The binder, a nanobody, covered the exposed β-sheet face and adjoining loops of bacterial small ribosomal subunit protein bS6. This surface combined aliphatic and aromatic side chains with scattered charges.

Target sequence: MPLYEHVMIARQDLSNTQAEGLIEHFGTVLSDNGGKLVDHEYWGVKTMAYKINKNRKGHYAFLRSDAPAPAVHEMERLMRLHDDVMRVLTIKVDEHAELPSVQMQKREERGDRRERR

Starting binder: QVQLQESGGGLVQAGGSLRLSCAASGGISIRFIMAWFRQAPGKAREFAAGINLLMGDTDYEDSVKGRFTISRDNAKNTMYLQMNSLKPEDTAVYYCAAINGLNIPVRSPESEFNYWGKGTQVTVSS

Folding the sequences together gives this model.
Amino acid sequence: MPLYEHVMIARQDLSNTQAEGLIEHFGTVLSDNGGKLVDHEYWGVKTMAYKINKNRKGHYAFLRSDAPAPAVHEMERLMRLHDDVMRVLTIKVDEHAELPSVQMQKREERGDRRERR
Amino acid sequence: QVQLQESGGGLVQAGGSLRLSCAASGGISIRFIMAWFRQAPGKAREFAAGINLLMGDTDYEDSVKGRFTISRDNAKNTMYLQMNSLKPEDTAVYYCAAINGLNIPVRSPESEFNYWGKGTQVTVSS
Repeated sequence: MPLYEHVMIARQDLSNTQAEGLIEHFGTVLSDNGGKLVDHEYWGVKTMAYKINKNRKGHYAFLRSDAPAPAVHEMERLMRLHDDVMRVLTIKVDEHAELPSVQMQKREERGDRRERR
Repeated sequence: QVQLQESGGGLVQAGGSLRLSCAASGGISIRFIMAWFRQAPGKAREFAAGINLLMGDTDYEDSVKGRFTISRDNAKNTMYLQMNSLKPEDTAVYYCAAINGLNIPVRSPESEFNYWGKGTQVTVSS
């Protein structure tokens, strides 16, 4: 069955618990449509490359699915309609890598602001 | 492990076109930045074009702007570089590269890229 990886960005003013609840919600959408959310990682609130709807930050979630294409299409459709979801990226893959991802291995979440200008 | 495989290189006359492909395979394939670098004989490897897969924005080195177009097909997990109006100065080994990180500019230094292909040779004859 096809394998996919997804990134979802949710609006910044949600709590961490609310953002994680979105992952569970969309996992249920996959299972209701014949797919499966195999695994996920919540990456936390991150700064985006630019603003989306006046948000400069968002809650990033990584999802891995084993699902037929119609199930993924329905999940994506519902993500794009959801008031709290700002972006979704889905890529079909030939295998899922081992977790944790490199995103979870970065620990300078505090603030290593490298931007110097 | 993410693996990147370039294809589409070759010999072409000046003024011609080529399309390079970069197929990704293996594990964690969510890469927010993908880019093409090129290394001309005797020179350092340099950024040519990049794309942010999540946000959609692109950037190009000035010498290729207007002639090269980067794009992607997520259903095939493949990035493309369409190269038009090729010049002998475009002769180089072209490398596909990726960053699996957040908040990274599309045009980032070579040292920020975590994944690299083996390169494909492009030769533009006069």

Structures and effects on binding were all computed from a model of the interface, not measured. Numbering ran sequentially along each chain, without an antibody scheme.

Initially, the binder's CDR1 loop lay against target Glu5, Val7 and Ile91, CDR2 reached target Tyr50, Tyr60 and Leu89, and CDR3 met target Trp43 and Gln103. Each variant was built from the best binder so far, called the parent.

## Variant 1

The model suggested that Met55 to Glu with Asn103 to Gly hindered target recognition. In the parent, Met55 of CDR2 lay among target Met48, Tyr50 and Ile52, while Asn103 made only glancing contact. A carboxylate may have suited that nonpolar patch poorly, but the variant could not be placed reliably and was dropped.

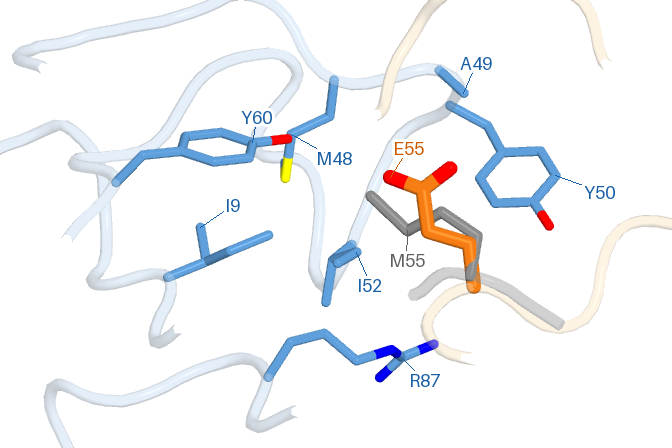
Met55 to Glu on the parent's pose near target Met48, Tyr50 and Ile52, with the old side chain gray, the new orange and target residues blue. Only one of the repeated predictions is pictured each time, with dashes for its possible hydrogen bonds; some don't hold up in repeat predictions, and the text doesn't count them.

## Variant 2

Leu54 to Ile and Gly56 to Glu, placed in the parent's CDR2, shifted predicted binding favorably. Ile54 stayed against target Val7 and Tyr60, traded target Ile9 and Leu89 for Trp43, and, like binder Leu53, gained a backbone hydrogen bond to target Arg87. Whereas Gly56 had only brushed target Tyr50, Glu56 met target Ile52 and formed a salt bridge with Arg87. Engaging this arginine plausibly helped, and both edits were carried forward.

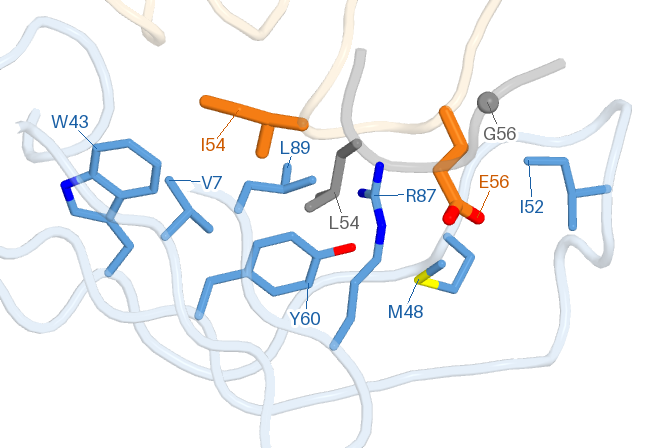
Leu54 to Ile and Gly56 to Glu, with target Val7, Trp43 and Arg87.

## Variant 3

With Ser29 to Thr and Ile54 to Phe, predicted affinity sank far below the parent's. Ser29 had hydrogen-bonded to target Glu5, and Ile54 had fitted against target Val7, Trp43 and Tyr60. No dependable pose emerged, so crowding by the phenyl ring remained only a possibility.

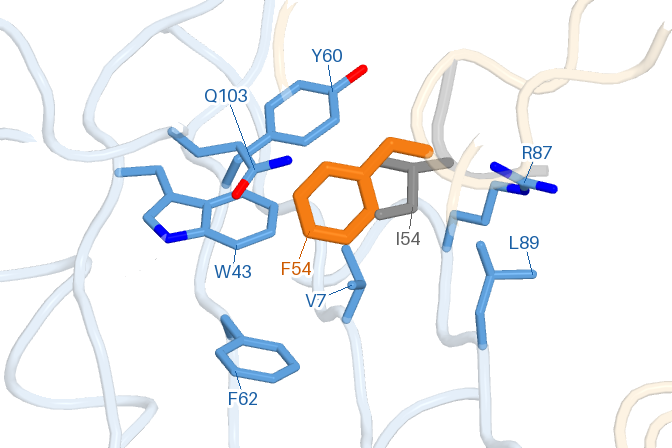
Ile54 to Phe on the parent's pose, near target Val7, Trp43 and Tyr60.

## Variant 4

Asp57 to Ser and Leu102 to Met left predicted affinity about unchanged, and neither was kept. Position 57 lost only a marginal contact with target Lys51. In CDR3, the similarly hydrophobic Met102 preserved leucine's contacts with target Lys46 and Gln103 and added Trp43.

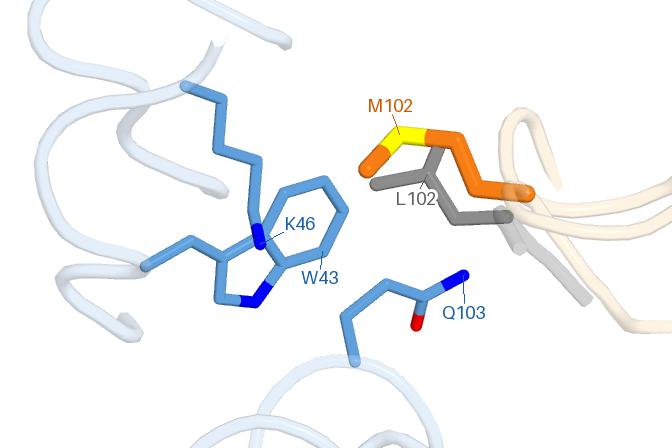
Leu102 to Met, with target Trp43, Lys46 and Gln103.

## Variant 5

In this model, Leu53 to Ser and Leu102 to Ser appeared to leave the binder far worse at binding. Leu53 had bonded to target Arg87 through its backbone, and Leu102 had rested on target Lys46 and Gln103. Losing two hydrophobic side chains may have undermined packing or loop shape, although the variant's placement was uncertain.

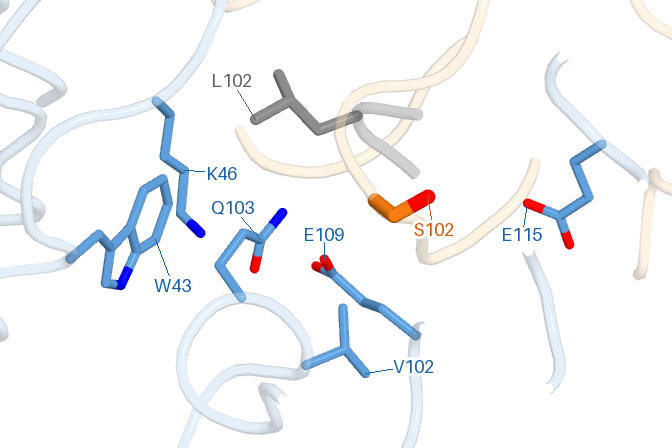
Leu102 to Ser, with target Trp43, Lys46 and Gln103.

## Variant 6

The model suggested that Arg31 to Leu with Ile54 to Leu scarcely affected recognition, so the parent stayed. Leu31 gave up arginine's contacts with target Trp43, Phe62, Ser101 and Gln103, but escaped the like charge of target Arg64. The binder shifted, Leu54 resumed its original contacts, and binder Phe32 settled on target Val7, Trp43 and Leu89, perhaps offsetting the losses.

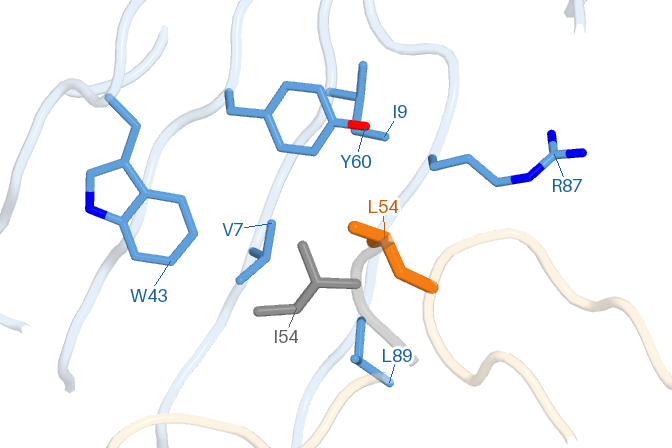
Ile54 to Leu, with target Val7, Ile9, Tyr60 and Leu89.

## Variant 7

Ile30 to Lys and Gly101 to Leu shifted predicted binding sharply for the worse. Gly101 had hardly met the target, whereas Ile30 of CDR1 had nestled among target Glu5, Val7, Phe62, Leu89 and Ile91. Burying a charge in this largely hydrophobic site was a likely cost, though no trustworthy pose was available to check.

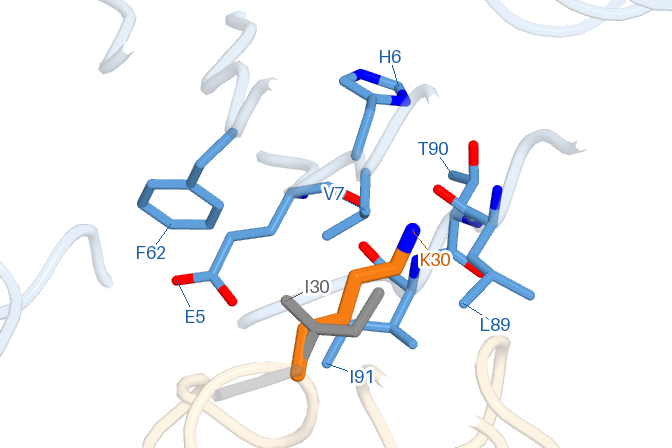
Ile30 to Lys on the parent's pose, near target Val7, Phe62 and Ile91.

## Variant 8

With Gly101 to Pro and Leu102 to Met, expected affinity fell below the parent's. Pro101, like glycine, only grazed target Val102, and position 102 lost its hold on target Lys46 and Gln103. Because Met102 had been tolerated in variant 4, proline's restriction of the CDR3 backbone was the likelier cause.

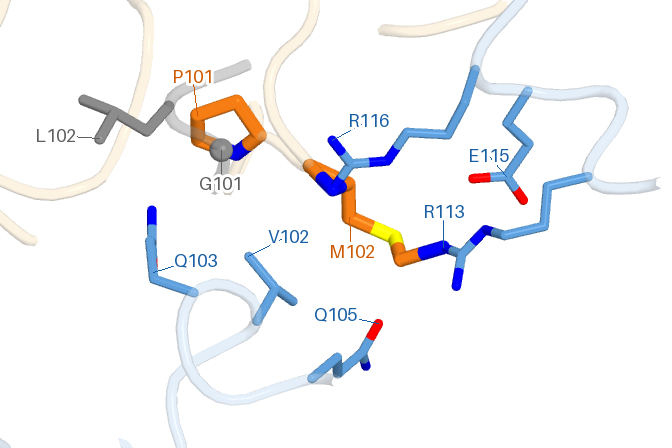
Gly101 to Pro and Leu102 to Met, with the parent overlaid, near target Val102 and Gln103.

## Variant 9

Glu56 to Ala and Gly101 to Tyr compromised predicted affinity. Ala56 touched target Tyr50 but forfeited the salt bridge to target Arg87. Tyr101 gained packing against target Val102 and Arg107 and a hydrogen bond to the latter, apparently too little to repay the lost charge pair or glycine's flexibility.

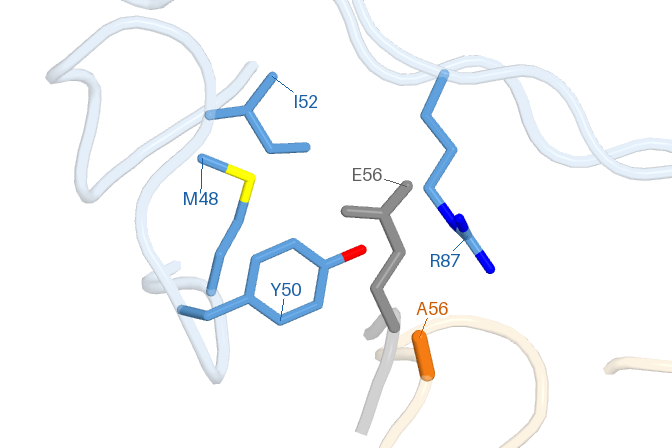
Glu56 to Ala, with target Tyr50, Ile52 and Arg87.

## Variant 10

In this model, Ile28 to Val and Ile54 to Phe appeared to make binding far worse. Ile28 had merely skirted target Val93 and Asp94, while Ile54 had sat on the sheet. The pose was again unreliable, and the parallel with variant 3 implicated the bulk of Phe54 without isolating it.

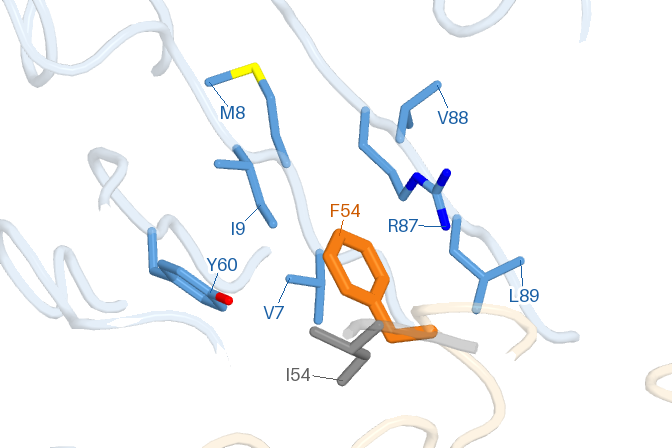
Ile54 to Phe, with target Val7, Tyr60 and Leu89.

## Variant 11

The model suggested that Leu53 to Val with Gly101 to Asp hindered recognition. Val53 lacked the backbone bond to target Arg87, while Asp101 gained a salt bridge with target Lys106. The binder moved and lost CDR1 hydrogen bonds to target Glu5 and Asp94, so the new charge pair may have come at the expense of established contacts.

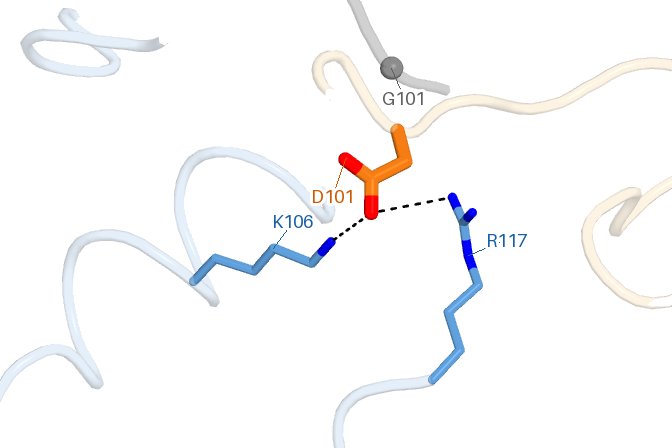
Gly101 to Asp, with the parent overlaid, near target Lys106 and Arg117.

## Variant 12

Ser29 to Lys and Asp57 to Ser, placed in the parent, shifted computed binding unfavorably. Despite its complementary charge, Lys29 bonded to target Glu5 only through the backbone. The pose changed, and binder Leu53 lost its bond to target Arg87. Position 57 remained peripheral and had accepted serine in variant 4, pointing to Lys29 as the likelier liability.

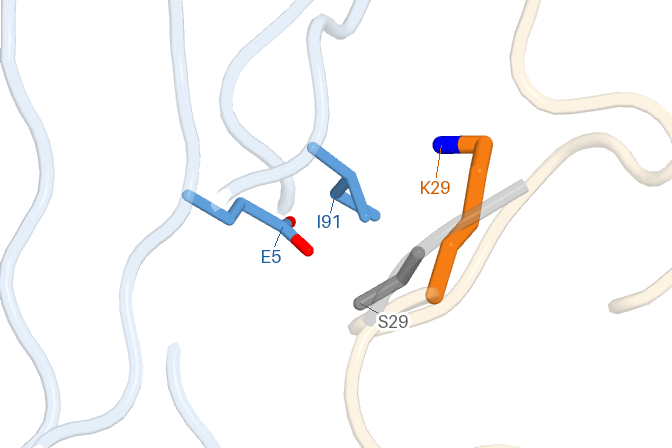
Ser29 to Lys, with target Glu5 and Ile91.

## Variant 13

With Asn100 to Tyr and Glu112 to Arg, predicted affinity rose above the parent's. Asn100 had scarcely reached the target, but Tyr100 lay against target Leu99, Pro100, Val102 and Gln105 and hydrogen-bonded to that proline's backbone. Binder Arg31 and Phe32 also gained contact with target Leu99. Position 112 had no stable contact before or after, making aromatic packing on this loop the more plausible explanation. Both edits were carried forward.

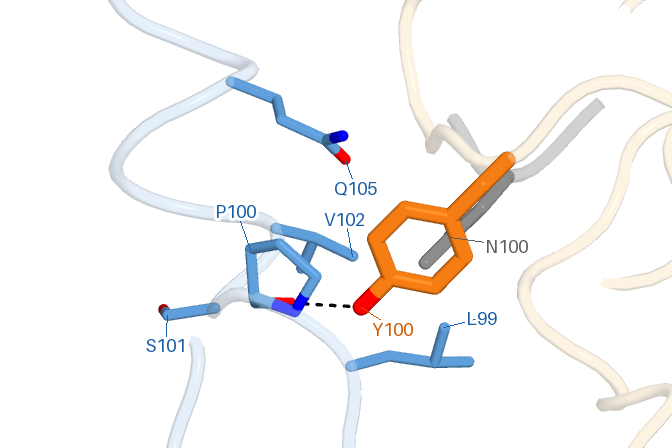
Asn100 to Tyr, with the parent overlaid, near target Leu99, Pro100 and Val102.

## Variant 14

Ile28 to Phe and Ile99 to Arg boosted predicted affinity. The larger Phe28 reached the hydrophobic side chain of target Ile91, where isoleucine had only skimmed a nearby loop. Position 99 went from no lasting contact to a faint one with the oppositely charged target Glu108, and binder Tyr100 added a backbone hydrogen bond to target Gln105. Either edit could have contributed, and both were kept.

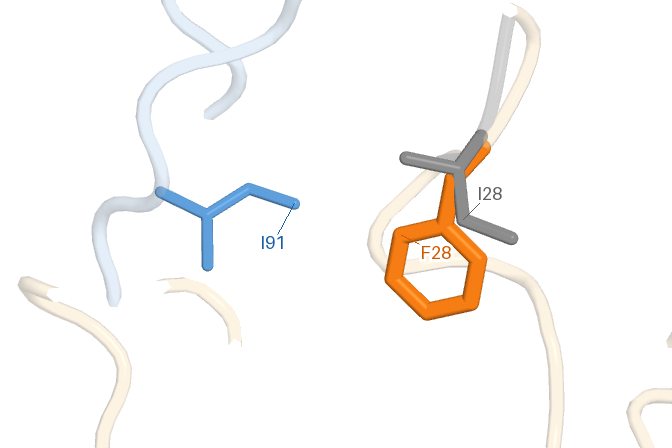
Ile28 to Phe, with target Ile91.

## Variant 15

In this model, Gly26 to Asn and Ile54 to Ala appeared to leave binding no better or worse, and the parent was retained. Asn26 preserved the backbone bond to target Asp94, while Ala54 kept only target Trp43 among isoleucine's partners. In the shifted pose, a salt bridge from binder Arg31 to target Glu41 and new CDR2 packing may have compensated.

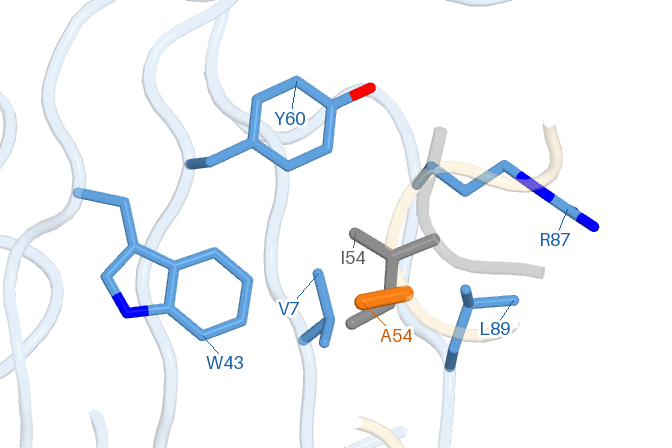
Ile54 to Ala, with target Val7, Trp43 and Tyr60.

## Variant 16

The model suggested that Gly26 to Asp with Gly27 to Ala severely hindered recognition. Gly26 had bonded to target Asp94, and Gly27 had lain near target Glu95. Repulsion from this acidic loop or reduced flexibility could have been responsible, but the pose was too uncertain to tell.

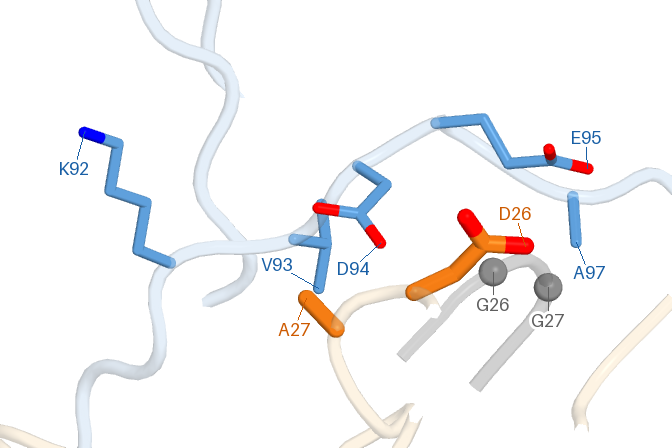
Gly26 to Asp and Gly27 to Ala on the parent's pose, near target Asp94 and Glu95.

## Final design and target preferences

Variant 14 was the best overall and was predicted to bind far better than the start. It carried Ile28 to Phe, Leu54 to Ile, Gly56 to Glu, Ile99 to Arg, Asn100 to Tyr and Glu112 to Arg.

Final binder: QVQLQESGGGLVQAGGSLRLSCAASGGFSIRFIMAWFRQAPGKAREFAAGINLIMEDTDYEDSVKGRFTISRDNAKNTMYLQMNSLKPEDTAVYYCAARYGLNIPVRSPESRFNYWGKGTQVTVSS

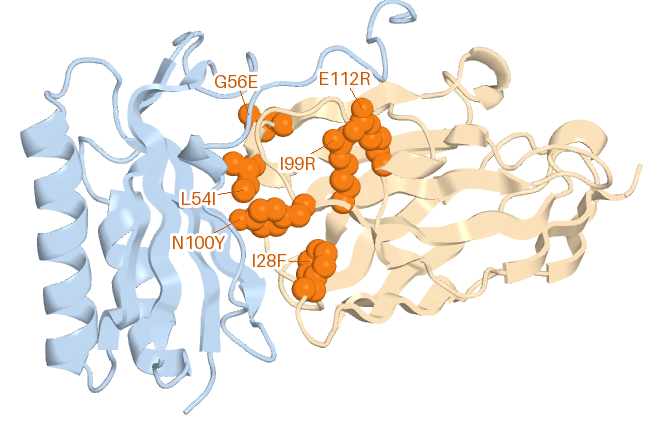
The final complex, with the target pale blue, the binder pale orange and changed side chains as orange spheres.

Because edits came in pairs, preferences at single positions remained inferences. On the sheet, the predictions favored hydrophobic binder residues: Phe28 against target Ile91, Ile30 against target Val7 and Phe62, and Ile54 against target Trp43 and Tyr60, with Leu or Ala tolerated at 54 in the pairs tried. They also favored polar partners nearby, namely a small hydrogen-bonding Ser29 for target Glu5 and an acidic Glu56 for target Arg87. In CDR3, they favored aromatic Tyr100 on the target's Leu99–Val102 loop, a hydrophobic residue at 102, and possibly arginines near target Glu108, with which binder Arg112 ultimately formed a salt bridge.

The predictions argued against Phe at binder position 54, Lys at 29 or 30, acids at 26 or 55, shrinking Leu53, and replacing Gly101, even when the replacement made new contacts.